The target is a glutaredoxin domain-containing protein from unclassified Gammaproteobacteria. Its site combines a largely hydrophobic helical face with loops rich in charged side chains, and the binder is a 121-residue nanobody. All structures and binding outcomes described here are computed predictions rather than measurements.

Target sequence: MSLKRKLKRVKKVTKKQNSSLIYTVYSKKNCSFCDRAITLLEDLNHQVIVKKIDEDIAHFTEMREKAPAMRTMPVIFENNDLIGGYSDLINSLEHE

Starting nanobody: EVQLVESGGGLVQPGGSLRLSCAASGSIVRISTKAWYRQAPGKGRELVAGIDFFGDIDYADSVKGRFTISRDNAKNTLYLQMNSLRPEDTAVYYCAFDLFGGGYSDEADYWGQGTLVTVSS

Predicted complex (target, then binder):
């Protein structure tokens, strides 16, 4: 594979990561999967908004309203679409 | 700041009963999984009973049918009714609150100082 093709591949991946997608991660203290999700999304150069439910109960209320079926943390959105938890994020990213 | 204060421990004979209370402060406690743990001398801390945010209750096998966990959300208080007490129930009992999430962990977010229960003849 030529250097030009490698650079196009890197540029294509970077372009996808710099799309209009915004991730929102509802998080809390003492949550390793929350931290892993945030780190993964930041390492992929995605835009990430972190809302910690232990810092502001309004974040918890918002999370419950938007994702009433979620029983675990983290709770992750891609734009306004519920991804789910950490495992769901991994599956989502593998199919993109 | 969240504070958890246990009370109701003491000395009781085998077959007796005690009712433990855990008074909690702070609005964040309403979004917590709530549990009682105990630690006997020289042993690790173990889950006794828990009630999650959705109201689902779980008991350790060793206390099923003898202990009852309950809560009063208006008073921010967690209870453990302990009946048919045995010497093996002797331990320091801790209440613990873990912010939203379905599991029980020995590293919960907030812990009380503990209350001693001694079951002895």
């Amino acid at each position: 594979m030529s250097l030009k093709r490698k650079l196009k591949r890197v540029k294509k991946v970077t372009k996808k990561q710099n799309s209009s997608l915004i991730y929102t991660v509802y998080s809390k203290k003492n949550c390793s999967f929350c931290d892993r999700a945030i780190t993964l999304l930041e390492d992929l150069n995605h835009q990430v908004i972190v809302k910690k439910i232990d810092e502001d109960i309004a974040h918890f209320t918002e999370m419950r309203e938007k994702a009433p079926a979620m029983r675990t943390m983290p709770v992750i959105f891609e734009n306004n679409d519920l991804i789910g938890g950490y495992s769901d994020l991994i599956n989502s990213l593998e199919h993109e | 700041e969240v504070q958890l204060v246990e009370s109701g421990g003491g000395l009781v004979q085998p077959g007796g009963s005690l009712r433990l209370s855990c008074a909690a402060s702070g609005s964040i406690v309403r979004i917590s999984t709530k549990a009682w743990y105990r630690q006997a001398p020289g042993k690790g801390r173990e889950l006794v009973a828990g009630i999650d945010f959705f109201g689902d209750i779980d008991y350790a096998d060793s206390v099923k049918g003898r202990f009852t966990i309950s809560r009063d959300n208006a008073k921010n208080t967690l209870y453990l009714q302990m009946n048919s007490l045995r010497p093996e129930d002797t331990a320091v009992y801790y209440c613990a609150f873990d912010l939203f999430g379905g599991g029980y962990s020995d590293e919960a977010d907030y812990w009380g100082q503990g209350t001693l229960v001694t079951v002895s003849s």

Numbering is sequential along each chain and follows no antibody scheme. Every mutation is made in the binder, on the running best, which is initially the starting nanobody.

The first mutant is p.Arg30Leu + p.Phe54His + p.Asp56Trp + p.Asp109Arg. Originally, Arg30 in CDR1 grazes target Ile57, while in CDR2 Phe54 lies against target Arg64 and Arg71, and Asp56 pairs with that same Arg71. Asp109 in CDR3 engages target Lys28, Lys29 and Asn30. In the prediction, this mutant seems to bind less strongly than the running best. It has no reliable placement, possibly because salt bridges are lost, although no single mutation can be blamed.

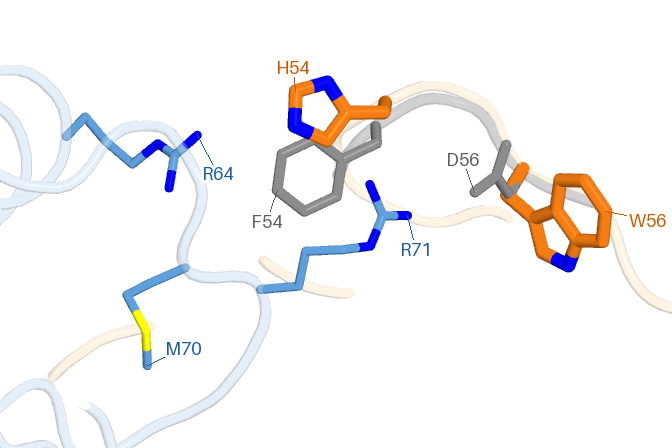
Mutations p.Phe54His + p.Asp56Trp are overlaid on the earlier pose near target Arg64, Met70 and Arg71, with old side chains gray, new ones orange and target residues blue. Each close-up shows one of several predicted models, with close polar atoms joined by dashes; the description keeps to bonds found in a majority of the models.

The mutation p.Leu99Ile alters a CDR3 residue resting against target Lys28 and Asp54. With it, the binder is predicted to rank above the running best, and the change is carried forward. Ile99 keeps those partners and adds target Ile53, which binder Ile31 no longer touches. Branching nearer the backbone probably fits this spot better.

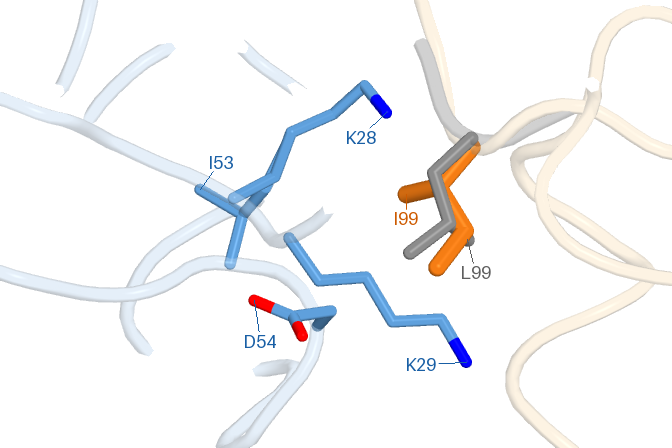
Mutation p.Leu99Ile is shown with target Lys28, Lys29, Ile53 and Asp54.

In CDR2, p.Phe54Leu replaces the ring lying against target Arg64 and Arg71. The mutant is expected to lose much of its affinity. No dependable complex emerges, suggesting that the flat guanidinium groups of these arginines favor an aromatic face over a branched aliphatic chain.

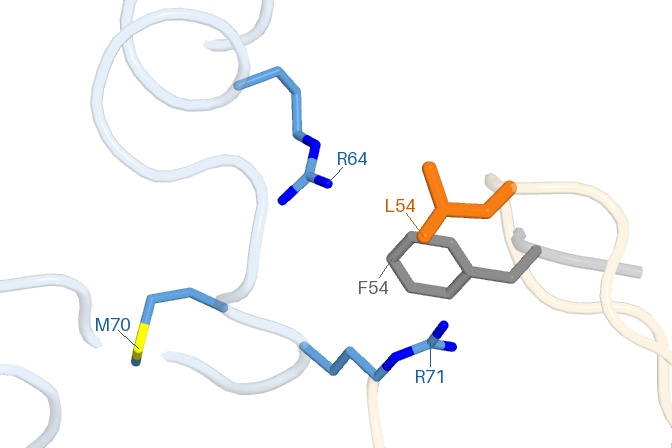
Mutation p.Phe54Leu is shown with target Arg64, Met70 and Arg71.

In CDR1, p.Ile28Leu changes a side chain that contacts target Asp54. The modelled mutant appears to bind more strongly than the running best and takes its place. Leu28 has the same partner, so the contacts do not explain the gain.

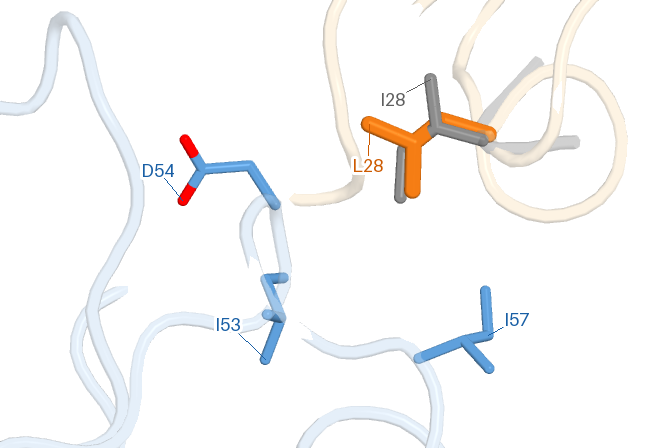
Mutation p.Ile28Leu is shown with target Ile53, Asp54 and Ile57.

The mutation p.Glu107Asn removes a CDR3 charge that only brushes target Asn30. With it, the binder is predicted to rank alongside the running best, which is retained. Asn107 makes no persistent contact, consistent with a peripheral position.

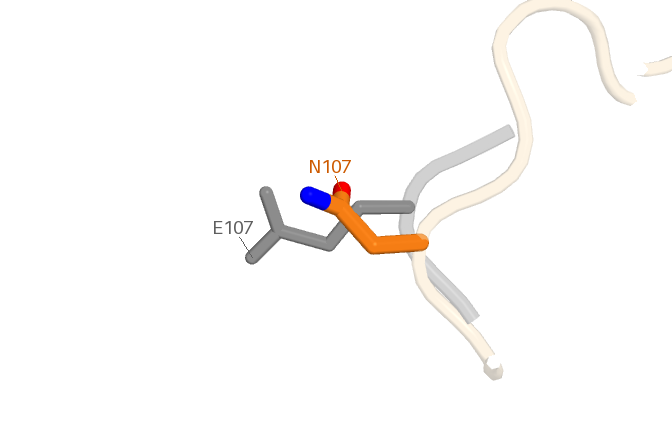
Mutation p.Glu107Asn is shown with no target residue close enough to draw.

The mutation p.Ser32Ala removes a hydroxyl from a CDR1 residue with no stable target partner. Computed affinity falls sharply, and the binder cannot be placed with confidence. Interface contacts offer no explanation, though the serine may support the loop through internal hydrogen bonding.

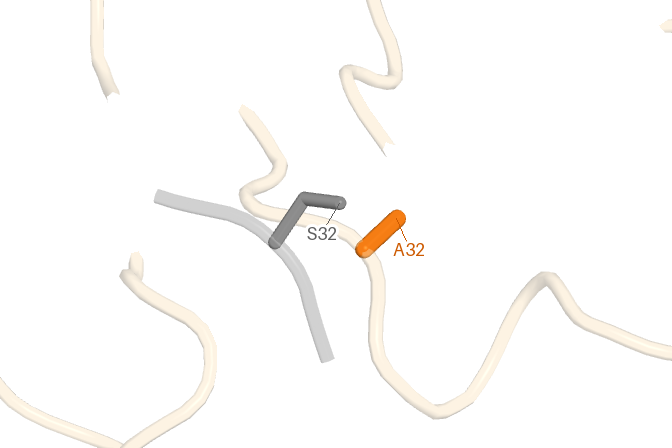
Mutation p.Ser32Ala is shown with no target residue in drawing range.

In CDR3, p.Tyr110Arg replaces a residue that both lies against target Lys29 and hydrogen bonds to it. The resulting binder is predicted to bind far less strongly than the running best. Its position becomes uncertain, plausibly because it trades an aromatic surface for a positive charge beside a lysine.

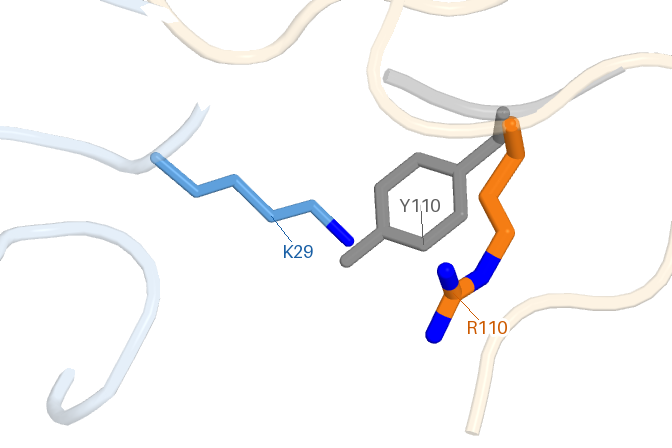
Mutation p.Tyr110Arg is overlaid on the earlier pose beside target Lys29.

The mutation p.Phe100Val shrinks the CDR3 side chain seated among target Phe60, Met63, Arg64, Arg71 and Met73. With it, the modelled binder ranks far below the running best. No convincing arrangement is found, and valine is probably too short to fill the space that the ring occupies.

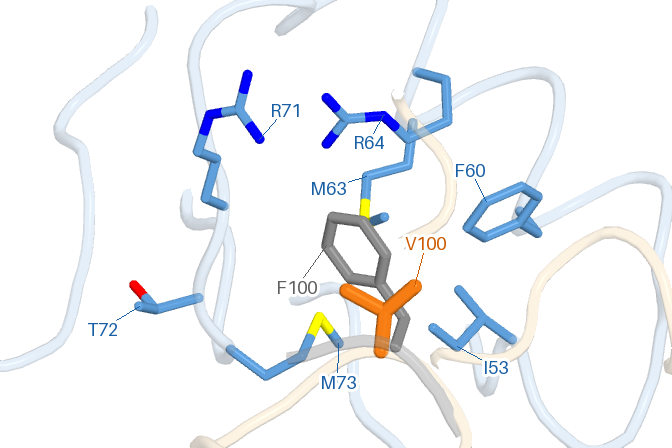
Mutation p.Phe100Val is shown among target residues including Phe60, Met63, Arg64, Arg71 and Met73.

The mutation p.Glu107Leu puts a hydrophobic residue where the CDR3 glutamate skims target Asn30. This mutant is expected to keep about the affinity of the running best and is not adopted. Leu107 touches that asparagine just as lightly, so charge here seems to matter little.

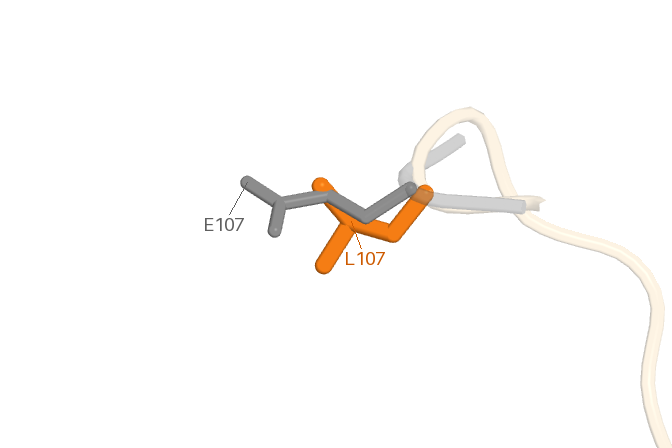
Mutation p.Glu107Leu is shown with no target residue near enough to appear.

In CDR3, p.Asp109Tyr replaces the aspartate that forms a salt bridge with target Lys28, leans on target Lys29 and hydrogen bonds to target Asn30. Predicted binding is much weaker than that of the running best. The complex is poorly defined, presumably because a bulky neutral ring cannot stand in for a compact carboxylate at this basic loop.

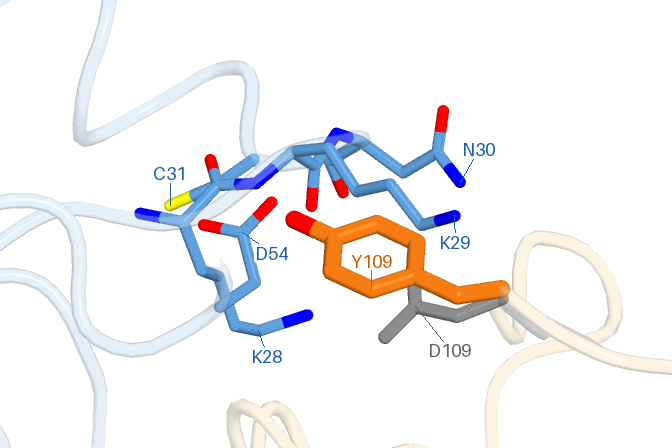
Mutation p.Asp109Tyr is overlaid on the earlier pose near target Lys28, Lys29, Asn30, Cys31 and Asp54.

The mutant p.Arg30Ile + p.Asp56Thr + p.Phe100Met + p.Gly102Asp spans all three CDRs. Beforehand, Arg30 grazes target Ile57, Asp56 pairs with target Arg71, Phe100 sits in the hollow by target Phe60 and Met73, and Gly102 has no lasting partner. The prediction puts this binder far below the running best, without a trustworthy placement. Losing the ring or the salt bridge could contribute, but the effects cannot be separated.

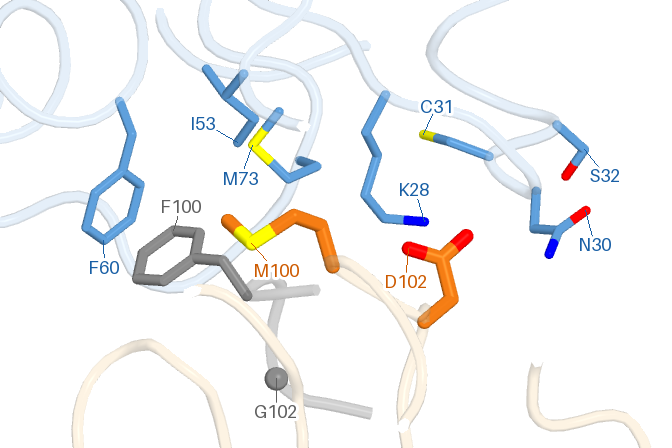
Mutations p.Phe100Met + p.Gly102Asp are shown with target residues including Lys28, Asn30, Ile53, Phe60 and Met73.

In CDR1, p.Ile31Asp introduces a charge where isoleucine meets target Ile57 and Phe60. A large loss of affinity is predicted. No clear binding mode remains, likely reflecting the cost of stripping water from a carboxylate against a nonpolar surface.

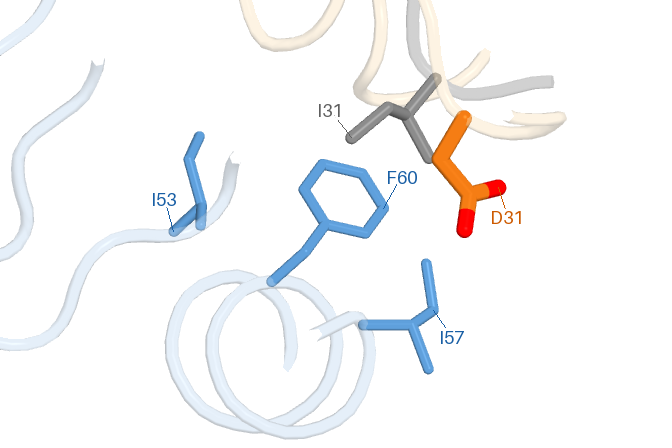
Mutation p.Ile31Asp is shown with target Ile53, Ile57 and Phe60.

The next mutant is p.Leu28Phe + p.Thr33Ser + p.Phe53Tyr + p.Glu107Asn. In CDR1, Leu28 contacts target Asp54 and Thr33 has no consistent partner; Phe53 in CDR2 meets target Phe60, and Glu107 in CDR3 brushes target Asn30. As modelled, it seems to bind more strongly than the running best, and all four mutations are carried forward. Phe28 extends across target Asp54, Glu55 and Ile57, Tyr53 retains target Phe60, Asn107 settles against target Asn30, and Ser33 remains unengaged. The broader reach of Phe28 may help, but only p.Glu107Asn has been tested alone, with little effect, so the credit belongs to the combination.

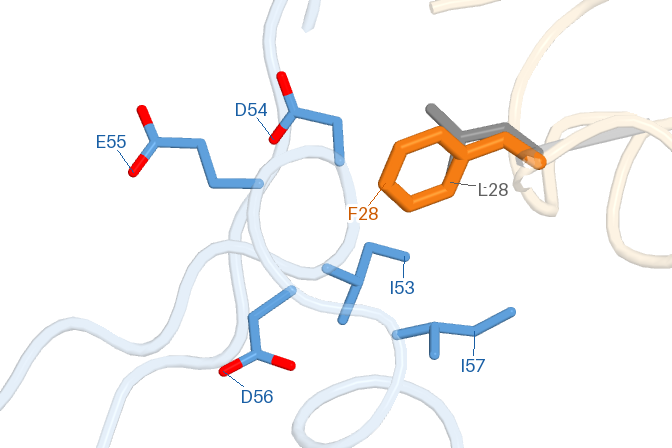
Mutation p.Leu28Phe is shown with target Ile53 through Ile57.

The mutant p.Phe28Ile + p.Asp52Phe + p.Phe54Glu + p.Ile99Thr again alters every CDR. Phe28 covers target Asp54, Glu55 and Ile57; Asp52 pairs with target Arg71; Phe54 lies against target Arg64 and Arg71; and Ile99 meets target Lys28, Ile53 and Asp54. With these mutations, the binder is predicted to rank far below the running best. Its orientation is unresolved, perhaps through a combined loss of packing and charge pairing.

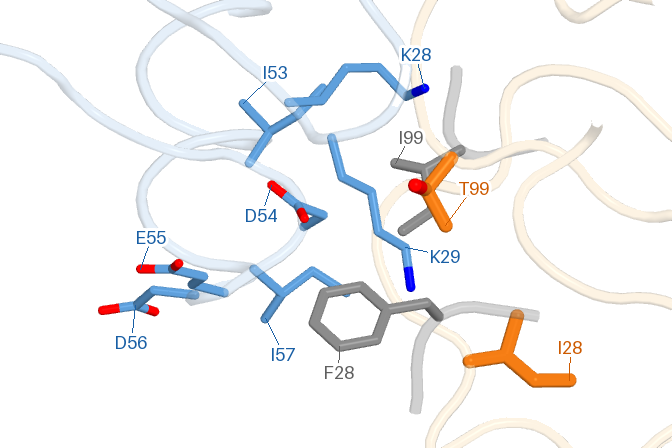
Mutations p.Phe28Ile + p.Ile99Thr are overlaid on the earlier pose near target Lys28, Lys29 and Ile53 through Ile57.

In CDR2, p.Tyr53His exchanges the ring resting on target Phe60. The mutant is expected to lose a great deal of affinity. His53 still touches that phenylalanine, so no lost partner accounts for the drop; the smaller, more polar ring may pack less effectively.

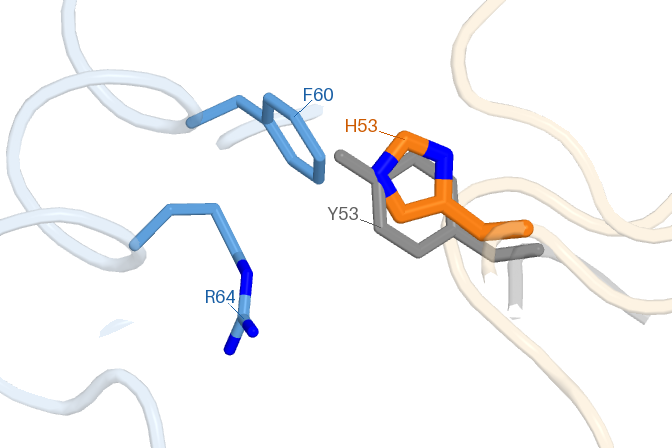
Mutation p.Tyr53His is shown with target Phe60 and Arg64.

The mutation p.Ser32Ala recurs on the current running best, where the CDR1 serine still lacks a stable target contact. Predicted binding is again far weaker, with no reliable placement. The repetition supports the inference that this serine has a structural role within the binder.

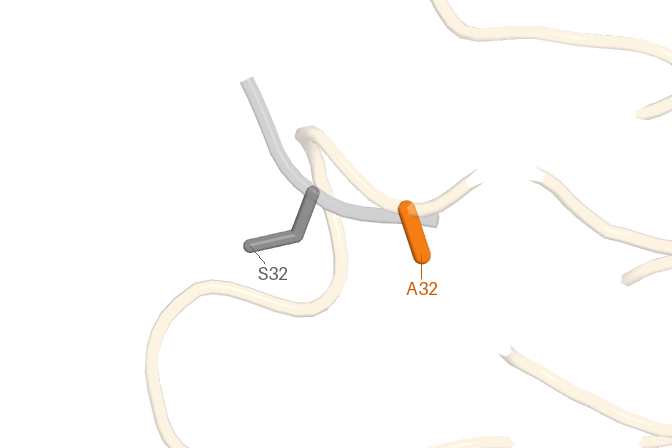
Mutation p.Ser32Ala is shown with no target residue close enough to draw.

In CDR2, p.Asp52Thr removes a carboxylate that forms a salt bridge with target Arg71. With it, the computed ranking is about level with the running best, which is retained. Thr52 makes no lasting contact, and binder Asp56 may suffice to pair with the arginine.

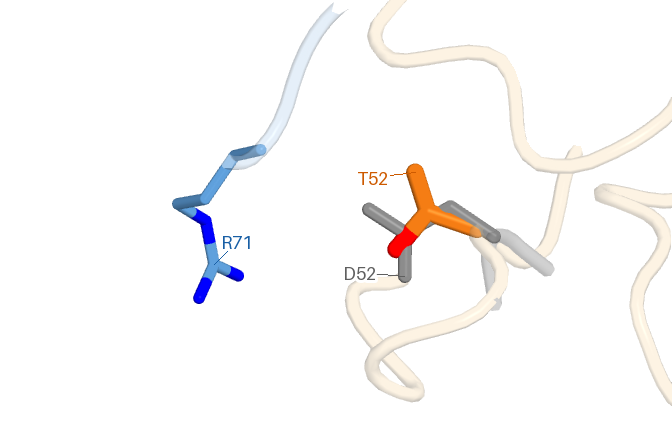
Mutation p.Asp52Thr is shown with target Arg71.

The best design overall carries p.Ile28Phe + p.Thr33Ser + p.Phe53Tyr + p.Leu99Ile + p.Glu107Asn. It is predicted to rank far above the starting nanobody, and its interface is modelled with moderate confidence.

Final sequence: EVQLVESGGGLVQPGGSLRLSCAASGSFVRISSKAWYRQAPGKGRELVAGIDYFGDIDYADSVKGRFTISRDNAKNTLYLQMNSLRPEDTAVYYCAFDIFGGGYSDNADYWGQGTLVTVSS

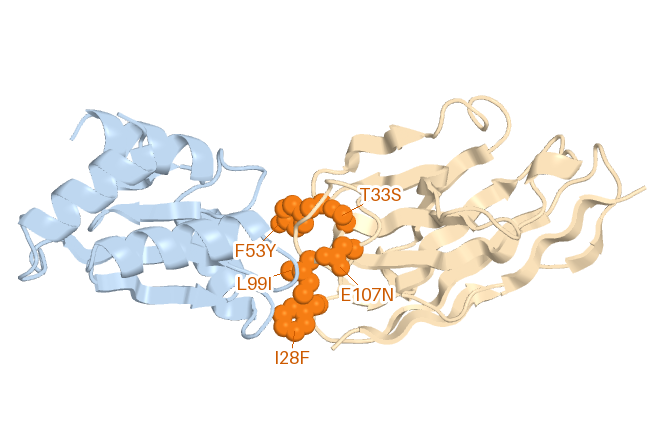
The final complex is shown with the target pale blue, the binder pale orange and side chains that differ from the start as orange spheres.

Against this target, the predictions favor a hydrophobic, aromatic center flanked by acidic residues. On the binder, that means a large ring at position 100 for the hollow around target Phe60, Met63 and Met73, a nonpolar residue at 31, tyrosine or phenylalanine at 53, and phenylalanine at 54 against target Arg64 and Arg71. The target loop from Lys28 to Asn30 suits binder Asp109 and Tyr110. Binder Asp56 and Asp98 supply further salt bridges, although neither is tested alone. Predicted gains accompany isoleucine at binder position 99 and leucine or, within a combination, phenylalanine at 28, while positions 52 and 107 tolerate some change. The predictions disfavor shrinking the central rings, placing a charge against the hydrophobic face, bringing arginine to the lysine loop, and removing the hydroxyl of binder Ser32 despite its lack of a target partner.